Client: My target is a GNAT acetyltransferase toxin from Bifidobacteriaceae. Its site mixes acidic and basic side chains, hydrophobic patches and glycine-rich loops. How can a nanobody satisfy them together?

Target: MNEFLPPRRLEENDDIAGFESGLPVVDDWLHNRGLRAQRNGTAVVYASWEKNGPLAGFYTLGAYSVSRDEISGGWMRRNAPKRVPVILLGMLGVDIRYQRSGIGKHLLRDAILRASSAASVIGAKALIVEPAGGSDPFYRKYGFQEIPGTGYLYVKLER

Starting nanobody: QVQLAESGGGLVQAGGSLRLSCAASGRTSSLSYMGWFRQAPGKERDFVAGIRLSDGKTYYADSVKGRFTITRDNYKNTLYLQMDSLKPEDTAVYYCKGRMFLILTLLPLAVWGQGTLVTVSS

This is the structural model for those sequences.
């Protein structure tokens, strides 16, 4: 039975070399870009290890905004400024060894909780994602909804 | 960088049809979403139709459902909007939009075409 540690911010000396999600673009980003993005302040990488084991998965959060004129209606547009402040779930990756073990929902739940905490301090209307390669059902299962006209999904953040 | 160029606008009688085209050039492999928006004089730009490029899922504003069809030719990198049963209220400048996913930063970037005018006379 796999035990996964709570996601924590990636650190410079963490061993990430063995991570393989089955998607080269995700693997390349984590290996070659993730710490740089963190140092530059453009994203934060949160990672989870199997207890006494290797890196199992990660996600990223960053600040973003959606232009109101790209939103065709709904809650996201209602009473919104011209640029709608949001938190972006930029990437979520799971190592192939763990892809049927529940780590994906563990990461997503942690992302929602962290985004909610951040929104209580700096203001953000929602956590949003642009689903990749057929991942819509995963996000919708955990309460994400369509932002009309944009191709983004969102979840409201508790404050 | 991606560039978008619309064509196919013009004057048409109510009840008629037009097909708009949006040719994409440049780094088109980074496009994750494309869509059509329109802006009538004195109004904000409104969503018309969109397509997610990863799986071809389509989206339509309620005002155009059943009358407009969005399609894409992946070989030609061209987005189409078939507009049937046109009404005077469809008169607007129609804009093609693309959204790029920039893997280096993970930040989406919108790009817009110059627009093409559609006038529907009664």
């Amino acid at each position: 039975m796999n035990e996964f540690l709570p996601p924590r911010r990636l650190e410079e000396n963490d061993d990430i070399a063995g991570f393989e999600s089955g998607l080269p673009v995700v693997d390349d980003w984590l290996h070659n870009r993730g710490l740089r993005a963190q140092r530059n302040g453009t994203a934060v990488v949160y990672a989870s290890w199997e207890k006494n084991g290797p890196l199992a998965g990660f996600y990223t959060l960053g600040a973003y905004s959606v232009s109101r004129d790209e939103i065709s209606g709904g809650w996201m547009r209602r009473n919104a400024p011209k640029r709608v402040p949001v938190i972006l779930l930029g990437m979520l990756g799971v190592d192939i060894r763990y892809q049927r073990s529940g780590i994906g929902k563990h990461l997503l739940r942690d992302a929602i909780l962290r985004a909610s905490s951040a929104a209580s301090v700096i203001g953000a209307k929602a956590l949003i994602v642009e689903p990749a390669g057929g991942s819509d059902p995963f996000y919708r299962k955990y309460g994400f909804q369509e932002i009309p006209g944009t191709g983004y999904l969102y979840v409201k953040l508790e404050r | 960088q991606v560039q978008l160029a619309e064509s196919g606008g013009g004057l048409v009688q109510a009840g008629g049809s037009l097909r708009l085209s949006c040719a994409a050039s440049g780094r088109t492999s980074s496009l994750s979403y494309m869509g059509w928006f329109r802006q009538a004089p004195g109004k904000e730009r409104d969503f018309v139709a969109g397509i997610r490029l990863s799986d071809g899922k389509t989206y339509y504003a309620d005002s155009v459902k059943g009358r407009f069809t969005i399609t894409r030719d992946n070989y030609k990198n061209t987005l189409y909007l078939q507009m049937d049963s046109l009404k005077p209220e469809d008169t607007a400048v129609y804009y093609c939009k693309g959204r790029m996913f920039l893997i280096l930063t993970l930040l989406p970037l919108a790009v817009w075409g110059q627009g093409t005018l559609v006038t529907v006379s009664s």

Consultant: We can compare each variant with the reference, the best design so far. All structures and binding effects here are model predictions, not experimental findings. Numbering is sequential along each chain, without an antibody scheme.

Client: Take S30→D/L107→D/P108→R. Binder S30 has no steady contact, L107 grazes target A63, Y64 and L88, and P108 packs against Y64 and Y152, its backbone hydrogen-bonding to Y64.

Consultant: This is predicted to be strongly deleterious. None of the new residues holds a contact. Charges may suit that largely hydrophobic patch poorly, though no mutation is isolated.

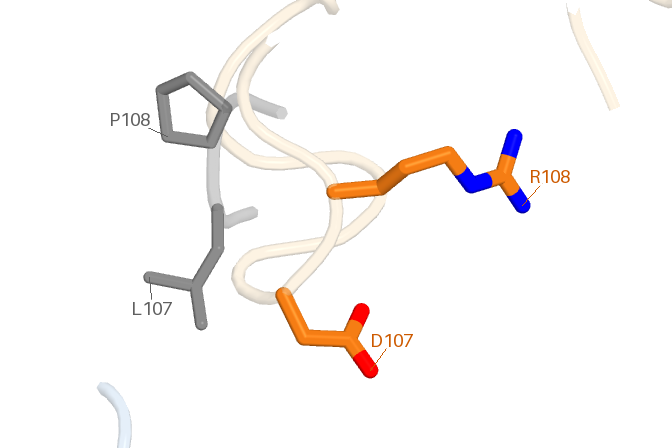
P108→R and L107→D with the old binder overlaid on the new pose, old side chains gray and new ones orange; target residues, blue elsewhere, are too distant to draw. In every panel, a dashed line is a polar contact in that particular model; the discussion ignores those that don't recur across predictions.

Client: And R99→L? This CDR3 arginine salt-bridges target E130, hydrogen-bonds to T150's backbone and lies against Y152.

Consultant: The predicted effect is severely deleterious, and no reliable binding mode emerges. Leucine can make neither polar interaction, so arginine is probably an anchor.

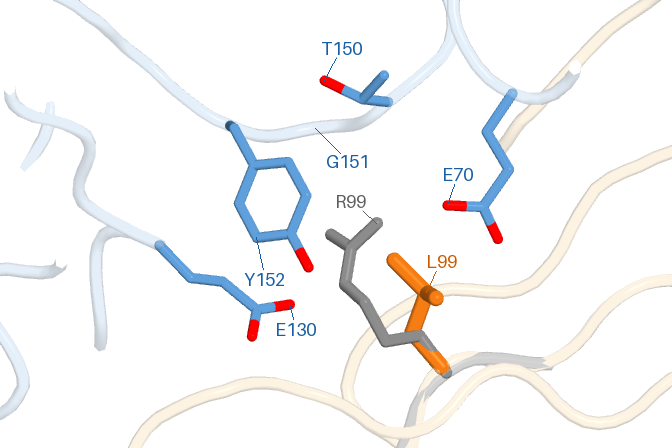
R99→L overlaid on the reference pose, with target E130, T150 and Y152.

Client: R99→K/L107→I changes that arginine and the lightly touching leucine conservatively.

Consultant: The pair is predicted to be strongly deleterious, again leaving placement uncertain. Lysine may be unable to bridge E130 and T150 as a guanidinium does, but isoleucine could contribute.

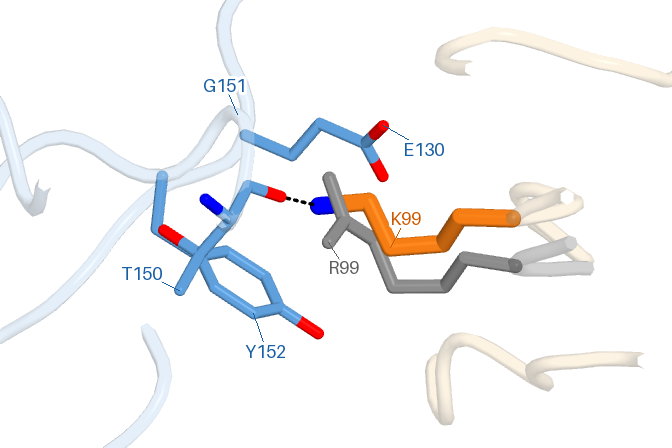
R99→K with target E130, T150, G151 and Y152.

Client: What about K57→Y/I103→W? Binder K57 sits near the like-charged target R140. I103 packs against V25 and W29, with a backbone hydrogen bond to W29.

Consultant: Strongly deleterious, by prediction. Y57 only brushes E146, while W103 keeps the bond and packs against V25 and M91. These contacts don't explain the drop.

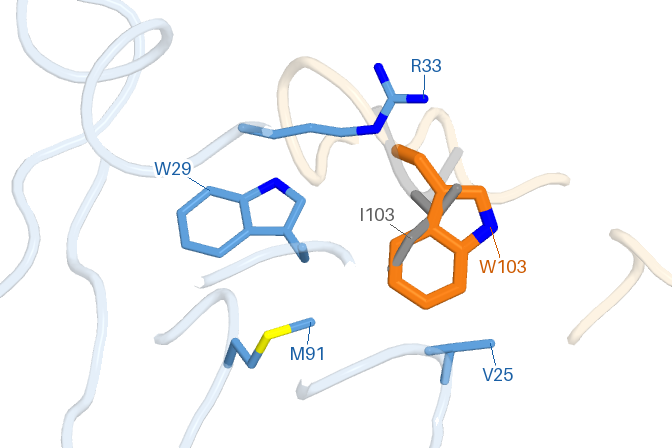
I103→W with target V25, W29, R33 and M91.

Client: K97→R/L107→A? Binder K97 salt-bridges target E70, and L107 still rests lightly by Y64.

Consultant: Together they are predicted to be highly deleterious. R97 keeps the bridge, but A107 loses touch and the pose shifts, costing contacts with target R33, T60 and R77. Either mutation could be responsible.

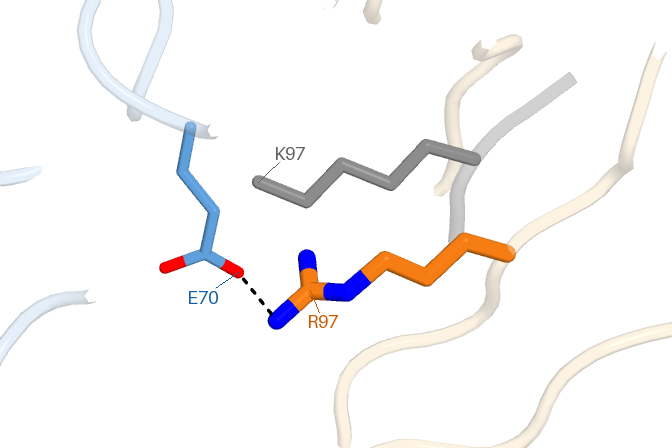
K97→R with target E70.

Client: Consider L102→D/I103→G/L107→Q. Binder L102 has no steady partner, I103 lies against target V25 and W29, and L107 skims A63, Y64 and L88.

Consultant: This variant is predicted to be beneficial and becomes the reference. Q107 hydrogen-bonds to A63's backbone and packs against Y64. D102 stays free, G103 keeps the backbone bond to W29, and binder L104 adds another. Better backbone pairing may explain the gain, which belongs to all three jointly.

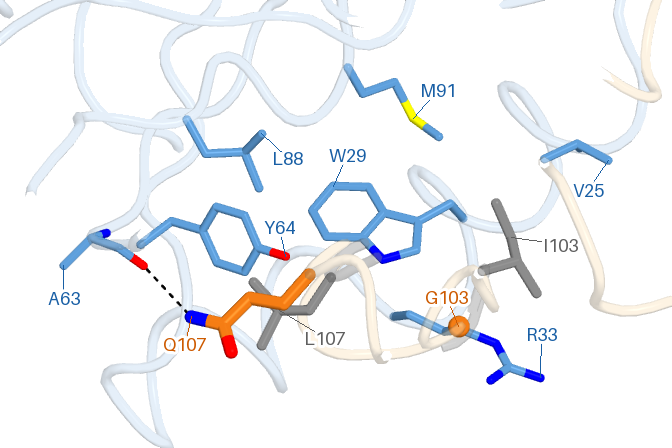
I103→G and L107→Q with target V25, W29, A63 and Y64.

Client: In CDR2, S54→Y replaces a serine just reaching target P131, A132 and G133.

Consultant: The prediction is beneficial, so Y54 is carried forward. It packs against G134, plausibly because glycine leaves backbone exposed for a flat ring. Binder D55 also no longer sits near the like-charged D136.

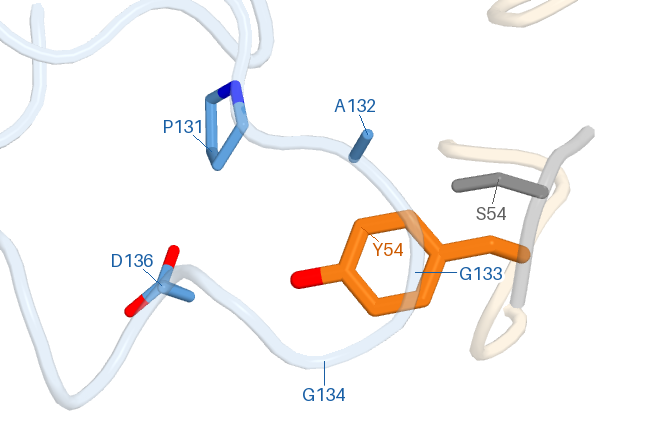
S54→Y beside target P131 to G134 and D136.

Client: L106→G/A110→S? Binder L106 packs against target W29, T60, G90 and M91; A110 has no lasting contact.

Consultant: The pair is predicted to be beneficial and joins the reference. G106 and S110 make only glancing contacts, but binder F101 now packs against W29 and M91. Removing leucine may make room for that ring, although serine's share is unknown.

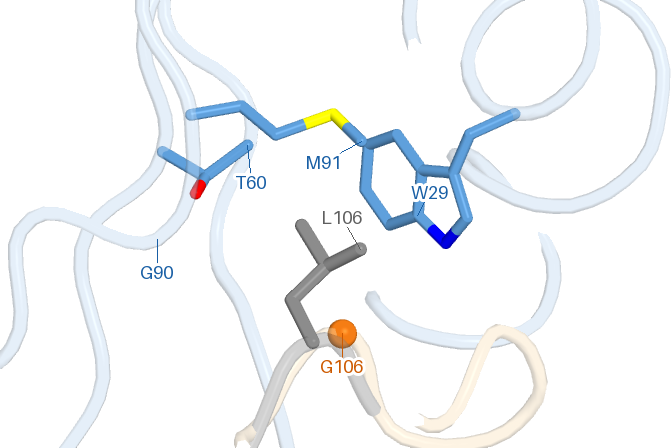
L106→G with target W29, T60, G90 and M91.

Client: Then S110→R, where serine just brushes target E70?

Consultant: It is predicted to be neutral, so serine stays. Arginine salt-bridges E70 and hydrogen-bonds to Y64 and S65's backbone. However, it approaches target R83, and binder P108 loses Y152, perhaps cancelling those gains.

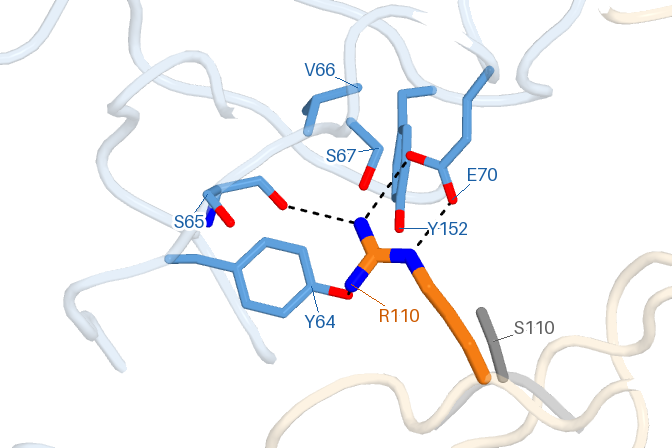
R110 from S110→R, with target Y64, S65 and E70.

Client: Y59→T/R99→Y? Binder Y59 rests on target G149, and R99 still holds E130, T150 and Y152.

Consultant: A strongly deleterious effect is predicted, with no trustworthy pose. That fits a need for arginine at 99, though Y59→T is not tested alone.

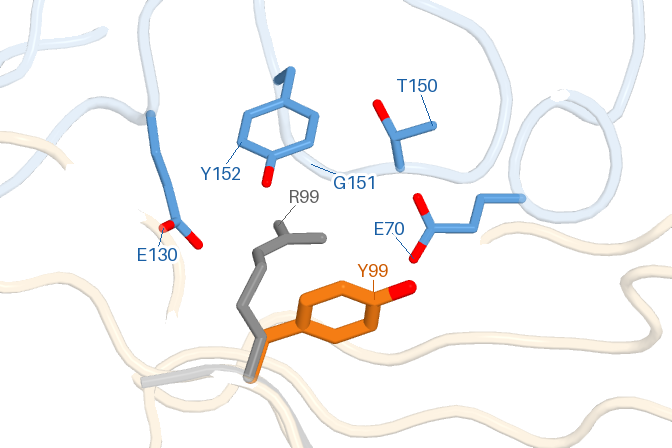
R99→Y overlaid on the reference pose, with target E130, T150 and Y152.

Client: G103→I restores isoleucine where glycine bonds to target W29 through its backbone.

Consultant: The prediction is neutral, and glycine remains. The bond persists without added packing, suggesting that the backbone matters here and glycine itself is dispensable.

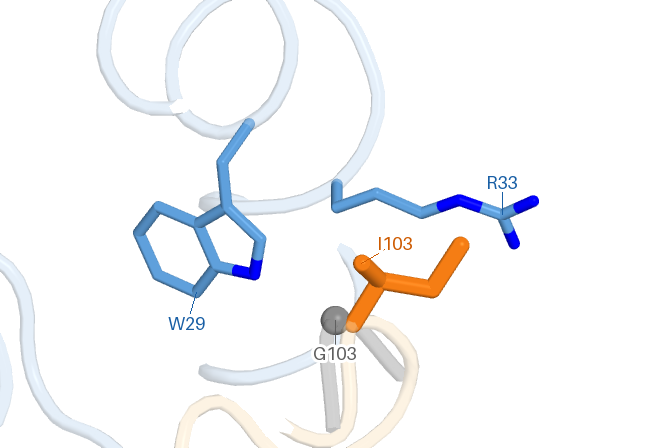
G103→I with target W29 and R33.

Client: What of Y33→R in CDR1? Tyrosine covers target G149 to G151 and hydrogen-bonds to G149's backbone.

Consultant: That is predicted to be deleterious. Arginine keeps the bond and adds one to T150's backbone, but stops packing against G149. A ring probably fits this loop better.

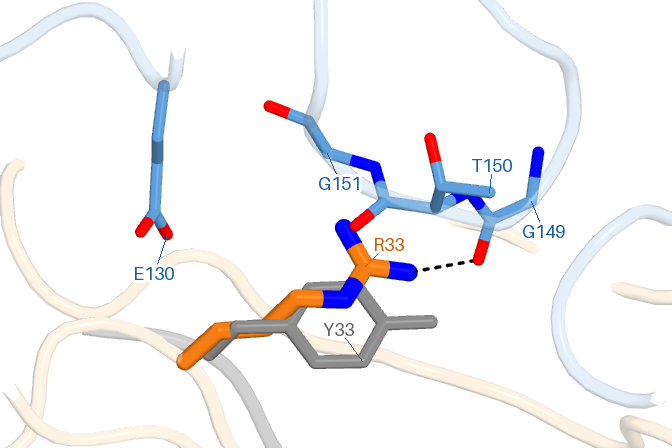
Y33→R with target E130, G149, T150 and G151.

Client: G106→W? Glycine there lightly touches target W29, L88 and G90.

Consultant: Tryptophan is predicted to be deleterious. It packs against V25, W29 and M91, while binder F101 loses the latter two and meets E130. The rings appear to compete for one surface.

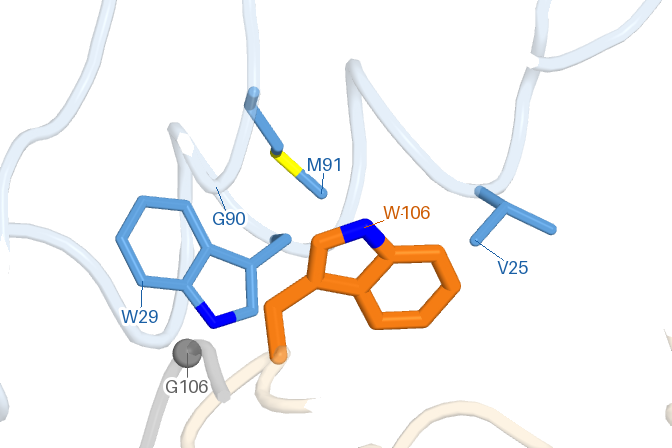
G106→W with target V25, W29, G90 and M91.

Client: And G106→Y, replacing the same glycine?

Consultant: Here the prediction is strongly deleterious. Tyrosine takes W29, G90 and M91, again displacing F101. Binder G103 also loses its bond to W29, which may explain the larger penalty, although L104 gains one.

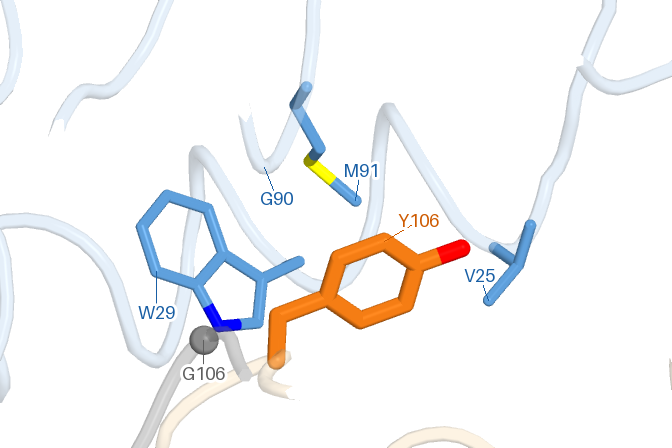
G106→Y with target V25, W29, G90 and M91.

Client: R52→H/L104→F/T105→P? Binder R52 salt-bridges target D136, L104 grazes R33, A37 and T42, and T105 packs against T42 with a backbone hydrogen bond.

Consultant: This is predicted to be severely deleterious, with no dependable pose. Histidine is shorter and mostly uncharged, and proline lacks a backbone NH, so either interaction could fail. The causes can't be separated.

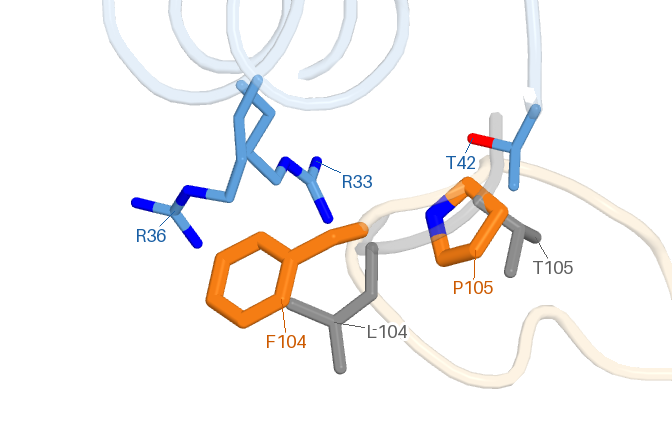
T105→P and L104→F with target R33, R36 and T42.

Client: Which design comes out best?

Consultant: The one carrying S54→Y/L102→D/I103→G/L106→G/L107→Q/A110→S. It is predicted to be far better than the start, with a confidently modelled interface.

Final nanobody: QVQLAESGGGLVQAGGSLRLSCAASGRTSSLSYMGWFRQAPGKERDFVAGIRLYDGKTYYADSVKGRFTITRDNYKNTLYLQMDSLKPEDTAVYYCKGRMFDGLTGQPLSVWGQGTLVTVSS

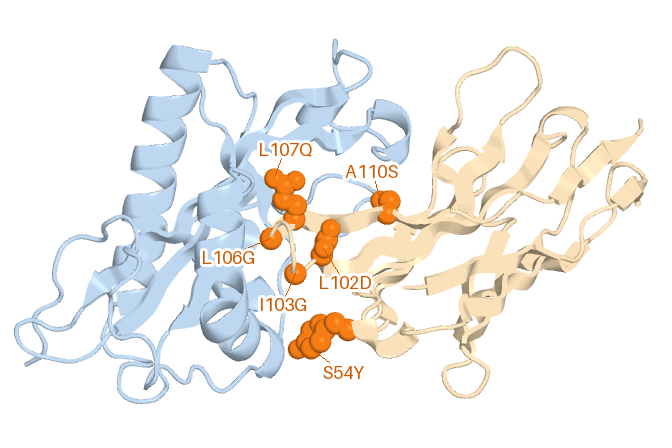
The final complex, target pale blue and binder pale orange, with mutated side chains as orange spheres.

Client: So what does this target want?

Consultant: The predictions favor arginine at binder 99, joining target E130, T150 and Y152, and tyrosines at 33 and 54 against the glycine-containing loops. They favor F101 on W29 and M91, with glycine at 106 apparently leaving it room. Q107 and P108 cover Y64 and L88, while the backbones of 103 and 105 bond to W29 and T42.

Binder R52 and K97 pair with target D136 and E70, and framework E44 and R45 with R68 and D69, though none is tested alone. The predictions argue against replacing R99, large rings at 106, arginine at 33 and, less certainly, charges at 107 and 108. Extra contacts need not help when they cost a neighbour its own.